Engineer: The binder covers a patch of the gammaproteobacterial phosphatase NudJ made of strands, a stretch of helix and the loop after it.

The target sequence is: MPIADGRWAPHVTVATIVSNGNQVLLVSENIAGRTVLNQPAGHLEPGESLQQAALRETLEETGWEVELTGLVGIYQWTAPDGSAFQRFTFAARPLQQRHDGPLDAAIEQALWLAPELLAGHSGLRSPLVAHCVAQWQAGALYPLSVLEVVS

The starting minibinder, 68 residues long, is: QSDKQTANVLYKLMLGDFEEAGGNLSRDQVAELFKKHFGNVHEEFVDAMYIAVKAAENGDFDYDFSNQ

Here is the predicted structure of the unmutated complex.
């Protein structure tokens, strides 16, 4: 569906901090010859709720089925090329691994990593990767009920 | 997921620093770069990286972390 009447809109994306003990689930991808880390993340697609997009992207990129436990935050970010993003970051716990790795060819691998290893900010897909984890570690978590599909 | 898979990803994140530093890195220099990137020194990851760095200095750019 096209964006009507030519109005500007940001990219609406979801991301999920999946935690298990002292580790969080990350994906690595190659961007222009460089390896970068991100949470499992991607665009909201037509017909999806934000929660459905988060579950879908996490499964597609990592092979993990997860249970969302809350919303960490909503973040606005403008990339160096001028692309604007509005990112909804969820927290989740793992339920089970449905397949051994990513189904998405753009993802090199999924891995569990101590969040302290993100503090250096080098090799992150965007500044939001470490920022969201820091906010989550500081206790940012809102009930999923703040997100409602009104039909 | 193994420590070897993690070490490989962390090594790839540091490739720019290894290239900028040139050759003849000591283990202490690798540990310093690791601490700069990640805030702390994790000896097992530094050990694996040091072997990969030395392999790359000797022309083996496809070091296989699974052999550690």
């Amino acid at each position: 569906m096209p964006i009507a009447d030519g109005r500007w809109a940001p990219h609406v994306t979801v991301a999920t901090i999946v935690s298990n003990g002292n580790q969080v689930l990350l994906v690595s991808e190659n961007i222009a010859g460089r390896t970068v880390l991100n949470q499992p993340a991607g665009h909201l697609e037509p017909g999806e709720s934000l929660q459905q997009a988060a579950l879908r992207e996490t499964l597609e990129e990592t092979g993990w089925e997860v249970e969302l436990t809350g919303l960490v935050g909503i973040y606005q970010w403008t990339a160096p090329d001028g692309s604007a993003f509005q990112r909804f970051t969820f927290a989740a716990r793992p339920l089970q691994q449905r397949h051994d790795g990513p189904l998405d060819a753009a993802i090199e691998q999924a891995l569990w990593l101590a969040p302290e290893l993100l503090a250096g900010h080098s090799g992150l897909r965007s500044p939001l990767v470490a920022h969201c984890v820091a906010q989550w570690q500081a206790g940012a978590l809102y009930p999923l009920s703040v997100l409602e599909v009104v039909s | 997921q193994s420590d070897k898979q993690t070490a490989n990803v962390l090594y790839k994140l540091m490739l720019g620093d290894f290239e900028e530093a040139g050759g003849n890195l000591s283990r202490d220099q690798v540990a310093e770069l690791f601490k700069k990137h990640f805030g702390n020194v994790h000896e097992e990851f530094v050990d694996a990286m040091y072997i990969a760095v030395k392999a790359a200095e000797n022309g083996d750019f496809d070091y296989d972390f699974s052999n550690q």

How do they meet?

Analyst: Every structure and binding outcome here is computed, and none is measured. The binder's Q1 and its first helix, through V9, K12 and L13, lie mainly against the target's strands. From the binder's second helix, F34 and F38 rest on target L117, while H37 meets target loop residues G120 and S122.

Engineer: Would the Q1V/V9S mutant be preferred over the starting design?

Analyst: No, the start is predicted to bind better and remains the incumbent, our best so far. Binder Q1 lies against target L111 and W112, and V9 against Q109 and L111. Serine would offer that leucine less nonpolar surface, but the mutant has no reliable pose, and either replacement could be responsible.

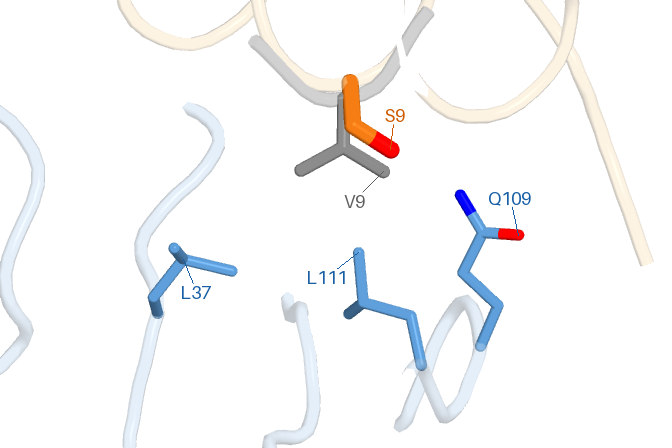
V9S is overlaid on the earlier pose near target L37, Q109 and L111, with the old side chain gray, the new one orange and target residues blue. Here and below, any dashes link polar atoms that lie close in one sampled model; the text goes by what most predictions agree on, which may be fewer bonds.

Engineer: What's the effect of Q1V/K12Q on binding?

Analyst: Negative, by prediction. Binder Q1 hydrogen-bonds to the backbone of target W112, and K12 leans on target T35. Both replacements shorten a side chain, which may cost reach, though the new contacts are uncertain.

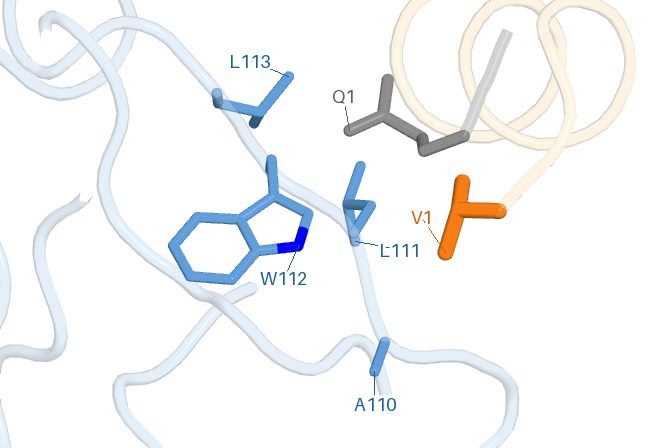
Q1V is shown beside target A110, L111, W112 and L113.

Engineer: Would Q5N/L10E be expected to raise or lower binding?

Analyst: Lower it, most likely. In the first helix, Q5 only grazes target Q109, and L10 grazes L113 and L117. The mutant cannot be placed with confidence. A charged glutamate near those leucines could be costly, but its effect is not separated from Q5N.

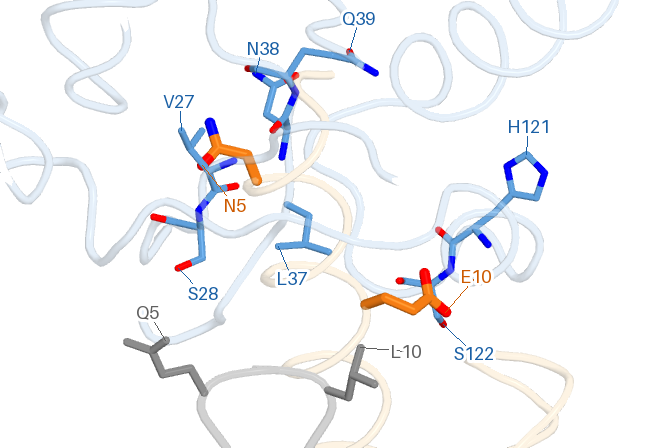
Q5N/L10E is overlaid on the earlier pose, with target residues including S28, L37, H121 and S122.

Engineer: Should H37R/H42D go into affinity maturation?

Analyst: No; it seems to undermine predicted binding. Binder H37 hydrogen-bonds to target S122 and pairs backbone to backbone with G120, while H42, in a binder loop, just brushes target L117. Long, charged arginine may fit the target loop poorly, though no dependable pose confirms that.

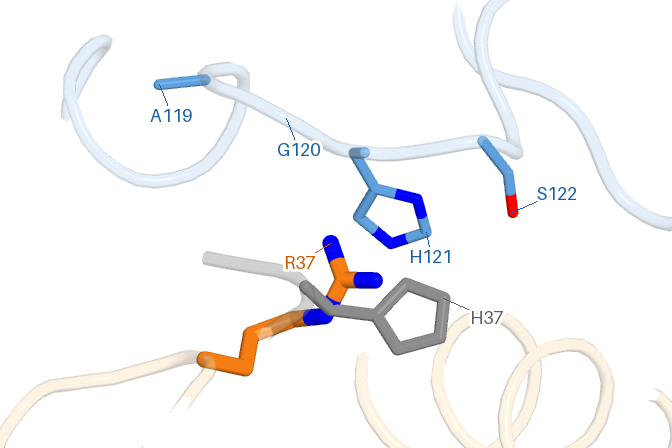
H37R is shown at target A119, G120, H121 and S122.

Engineer: Up, down, or flat: binding after L10Y?

Analyst: Down, in the prediction. Binder L10 hardly reaches target L113 and L117, and the tyrosine's placement is unresolved, so contacts do not explain this. There may be too little room for a bulky ring with a polar tip.

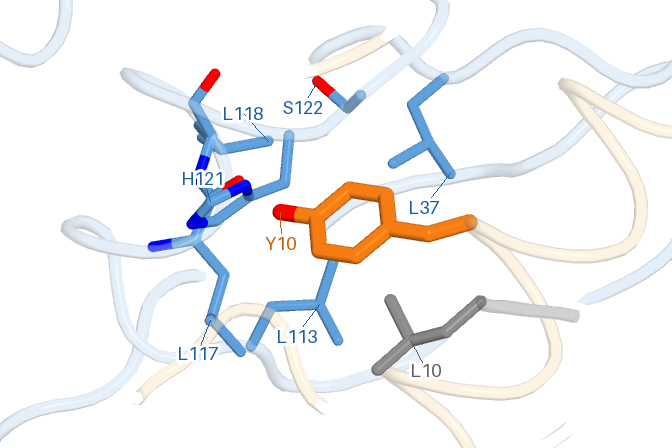
L10Y is shown among target residues including L37, L113 and L117.

Engineer: True or false: L13I/N40V changes binding very little.

Analyst: False; predicted binding improves greatly, and this mutant becomes the incumbent. Binder I13 touches target T35, L37 and G123, as the leucine does. In the binder loop, N40 has no lasting contact, whereas V40 settles against target E116, and nearby H42 gains a hydrogen bond to that glutamate. The new contacts point to the loop, but isoleucine's branching may also fit better, so neither replacement gets sole credit.

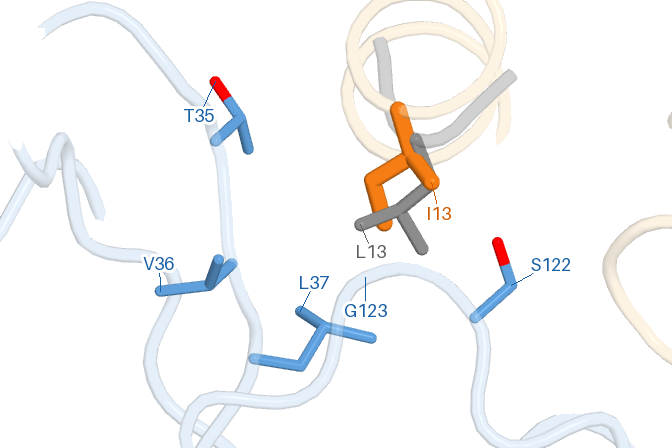
L13I is shown with target T35, V36, L37, S122 and G123.

Engineer: Would T6Y/H37L be preferred over the new incumbent?

Analyst: No, the incumbent is predicted to bind far better. Its T6, in the first helix, sits against target L111, and H37 hydrogen-bonds to target S122. Leucine's side chain cannot make that bond, and tyrosine may crowd the strand. Both are inferences, since the mutant lacks a trustworthy pose.

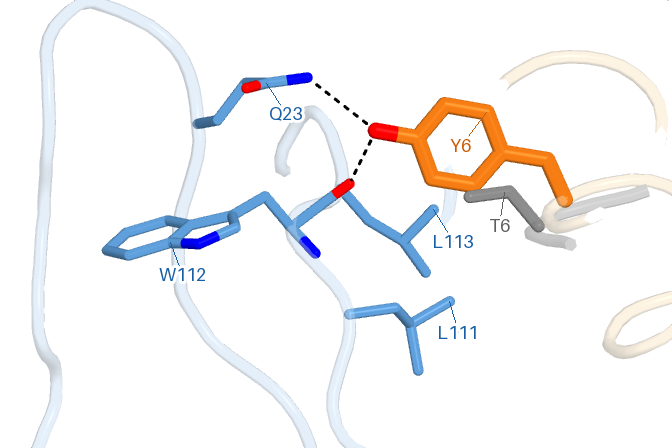
T6Y is shown near target Q23, L111, W112 and L113.

Engineer: What does V9L/K12L do to binding?

Analyst: Negative, and the computed drop is large. Binder V9 nestles among target S28, Q109 and L111, while K12 meets T35. Where the leucines would sit is unclear. One may overfill the valine's space, and the other removes a charge, so extra hydrophobic surface is not automatically useful.

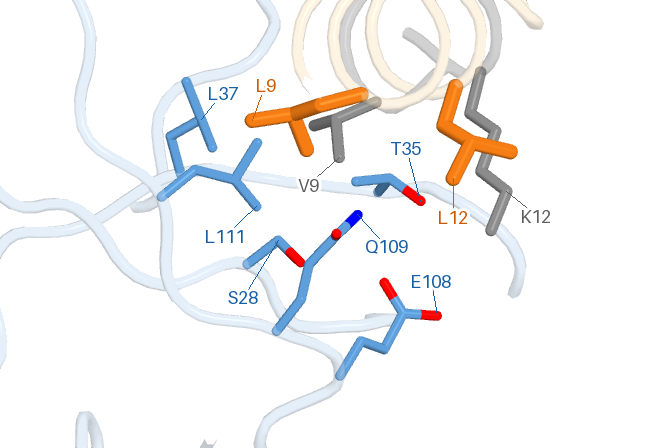
V9L/K12L is shown with target residues including S28, T35, Q109 and L111.

Engineer: Relative to the incumbent, would L10M/H42S raise or lower binding?

Analyst: It is expected to lower it. Binder M10 makes fuller contact with target L117 than L10 does. However, S42 gives up the histidine's hydrogen bond to target E116 and its packing against E116 and L117. That loss may outweigh the gain, or methionine may carry its own cost.

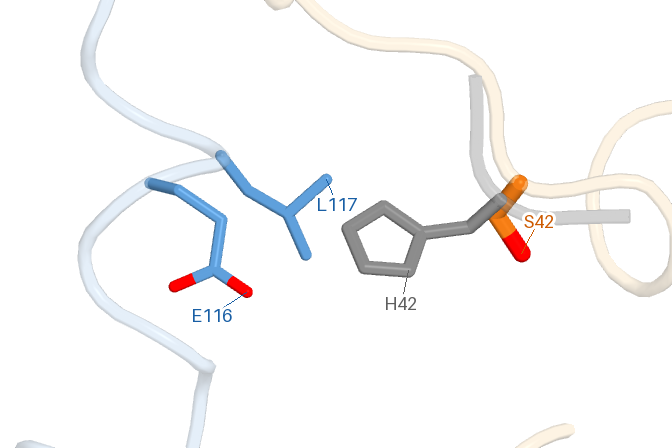
H42S is shown beside target E116 and L117.

Engineer: Should H42D alone go into affinity maturation?

Analyst: Optional; predicted binding seems unaffected, and the incumbent stays. Binder D42 loses the contacts with target E116 and L117, and V40 leaves E116 too, but binder Q5 gains a backbone hydrogen bond to target Q109, perhaps compensating. This cautions against blaming the previous result on losing H42 alone.

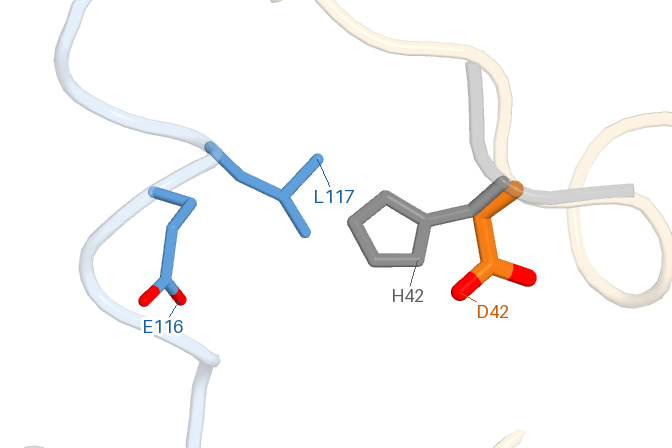
H42D is shown next to target E116 and L117.

Engineer: Up, down, or flat after F45N?

Analyst: Flat, as modelled, so F45 stays. This third-helix residue only skims target L117, and asparagine makes no steady contact. Meanwhile, binder I13 trades target T35 for S122. The ring apparently contributes little at the interface.

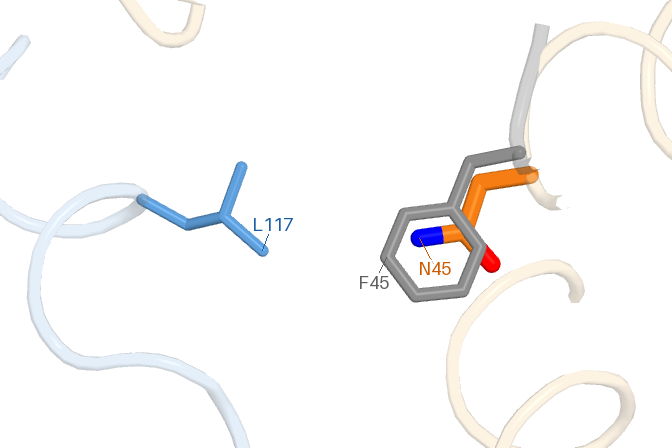
F45N is shown with target L117.

Engineer: True or false: H37N makes little difference to binding.

Analyst: False; predicted binding improves, and N37 joins the incumbent. Like histidine, it rests against target S122 and hydrogen-bonds to it, but it adds a backbone hydrogen bond to the same serine. Binder I13 also gains contact with S122. The compact amide probably lets the binder sit more snugly against this loop while keeping a polar partner for the serine.

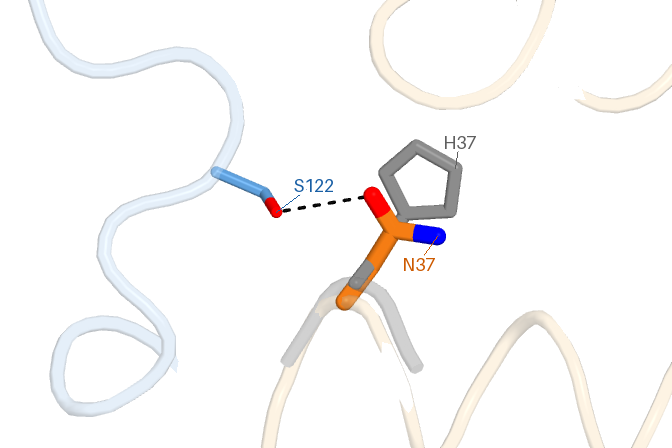
H37N is shown beside target S122.

Engineer: Would F38L/H42Y be preferred for engaging the target?

Analyst: No, the prediction strongly favors the incumbent. There, binder F38 presses on target L117 and H42 hydrogen-bonds to target E116. Leucine may cover L117 less well, and tyrosine may be too bulky for the loop, but the mutant has no credible pose and the two effects cannot be separated.

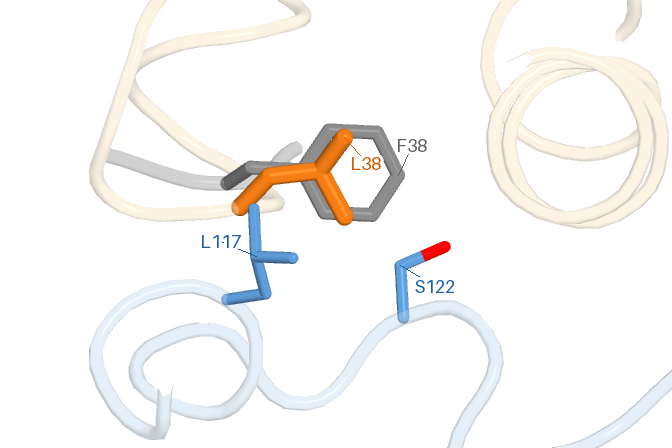
F38L is shown near target L117 and S122.

Engineer: What's the effect of K12H/N37Y, briefly?

Analyst: Strongly negative, by prediction. The mutant replaces the lysine lying on target T35 and the asparagine bonded to target S122, and its own contacts are unresolved. A large tyrosine plausibly disrupts the close fit at the serine, though K12H may contribute.

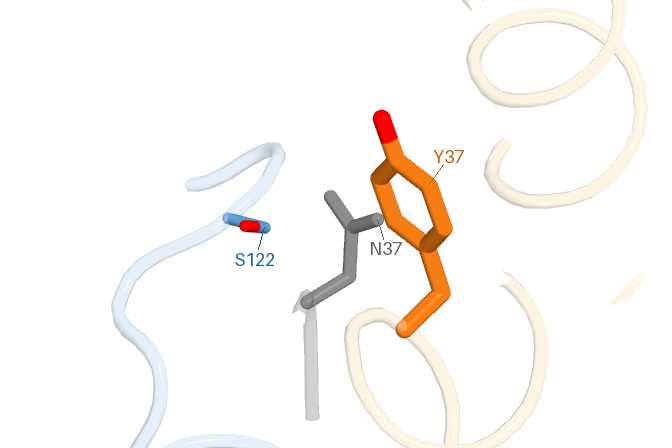
N37Y is overlaid on the earlier pose beside target S122.

Engineer: Would V40R/F45Y be expected to raise or lower binding?

Analyst: Raise it, most likely, and both replacements enter the incumbent. Where binder V40 simply touches target E116, R40 forms a salt bridge with it, and binder H42 gains packing against E116 as well. Y45, like the phenylalanine, scarcely reaches target L117. Pairing opposite charges is the natural explanation, although no mutant tests V40R alone.

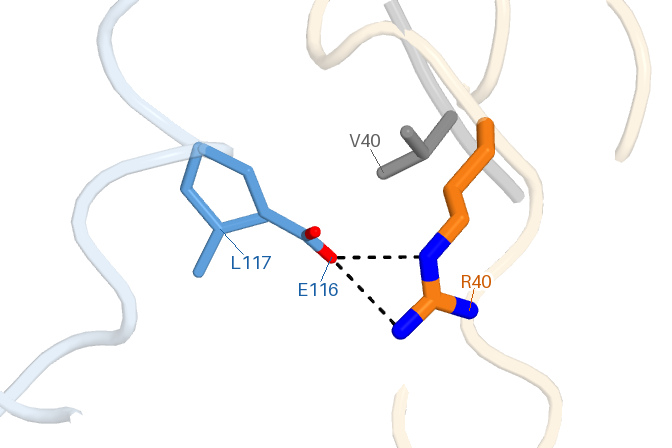
V40R is shown with target E116 and L117.

Engineer: Should T6Y/N37S go into affinity maturation?

Analyst: No; it seems to undermine predicted binding severely. In this incumbent, T6 lies against target L113 and N37 bonds to target S122. The mutant's placement is uncertain, but serine may be too short to reproduce the amide's bonding. Both mutants carrying T6Y fare badly, yet both also alter position 37, so the tyrosine's share is unknown.

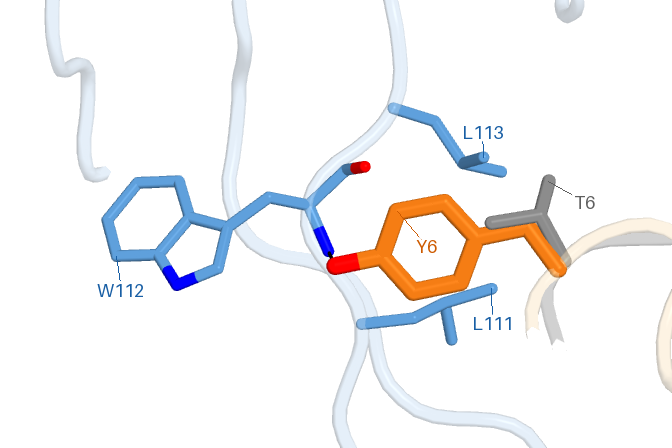
T6Y is shown beside target L111, W112 and L113.

Engineer: Up, down, or flat: binding after N37R?

Analyst: Sharply down, as computed. Binder R37 still hydrogen-bonds to target S122, but loses the backbone bond and packing there. It and binder F38 now touch target H121, while binder I13 loses target S122 and G123. The longer side chain appears to shift how the binder meets the loop, and keeping a hydrogen bond does not make up for that.

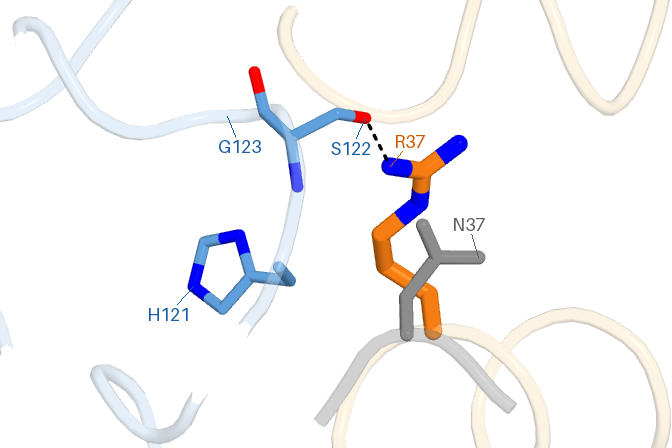
N37R is shown at target H121, S122 and G123.

Engineer: True or false: F34M changes binding very little.

Analyst: False; modelled binding deteriorates. Binder F34 rests on target L117, whereas M34 has no persistent target contact, and binder H42 loses its hydrogen bond to target E116. The rigid ring probably gives the leucine a broad face that flexible methionine cannot supply.

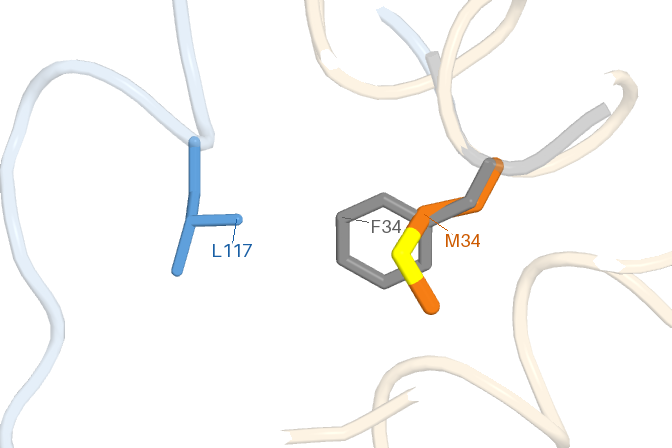
F34M is shown near target L117.

Engineer: Would Q1M/R40P be preferred over the incumbent?

Analyst: No, the incumbent is predicted to bind better. Binder M1 touches target A110 and L111 but loses W112, including the hydrogen bond to its backbone. P40 gives up the salt bridge to target E116, and binder H42 stops packing against that glutamate. Each replacement removes a polar interaction, so either could matter.

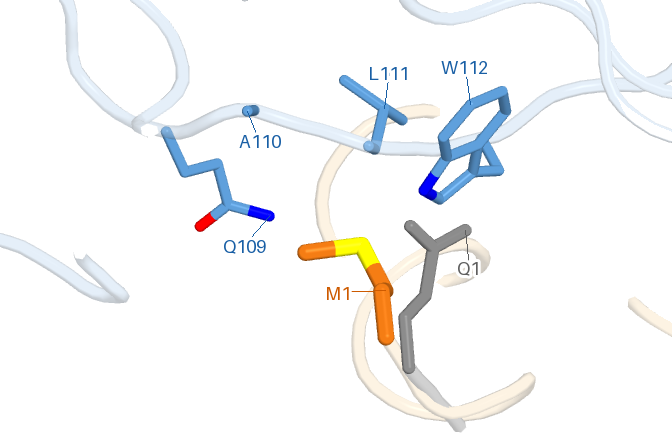
Q1M is shown with target Q109, A110, L111 and W112.

Engineer: Which design ranks highest overall?

Analyst: The one carrying L13I/H37N/N40R/F45Y relative to the start. It is predicted to bind far better than the starting design, with a confidently modelled interface.

Its sequence is: QSDKQTANVLYKIMLGDFEEAGGNLSRDQVAELFKKNFGRVHEEYVDAMYIAVKAAENGDFDYDFSNQ

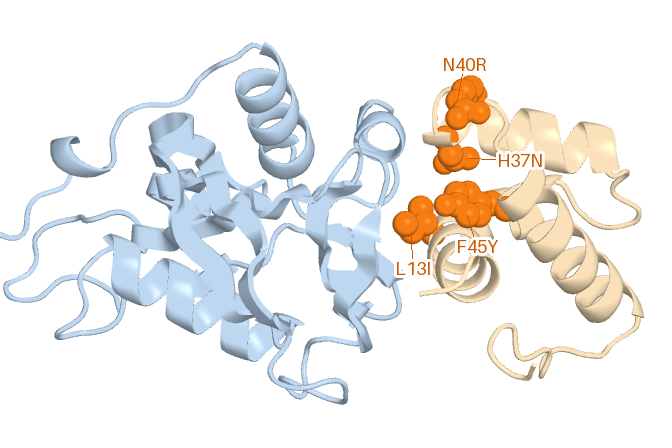
The final complex is shown with the target pale blue, the binder pale orange and the side chains that differ from the start as orange spheres.

Engineer: What does this target want from a binder?

Analyst: Along the target's strands, the predictions favor binder Q1 bonding to the W112 backbone, followed by modest side chains: T6 on target L113, V9 on Q109 and L111, and I13 spanning T35, L37 and the target loop. Binder K12 also covers T35. The evidence for these comes from paired replacements.

At the target's helix, they favor aromatic F34 and F38 over L117 and, probably, a positive charge at binder position 40 facing E116. At target S122, they favor a compact amide at binder position 37, the only gain traced to a single replacement. Binder positions 42 and 45 look more forgiving.

The clearest things to avoid in the binder are arginine at 37, tyrosine at 10 and methionine at 34. More tentatively, the predictions also disfavor added bulk at 6 and 9, and replacements that give up the polar interactions at 1, 37 or 40.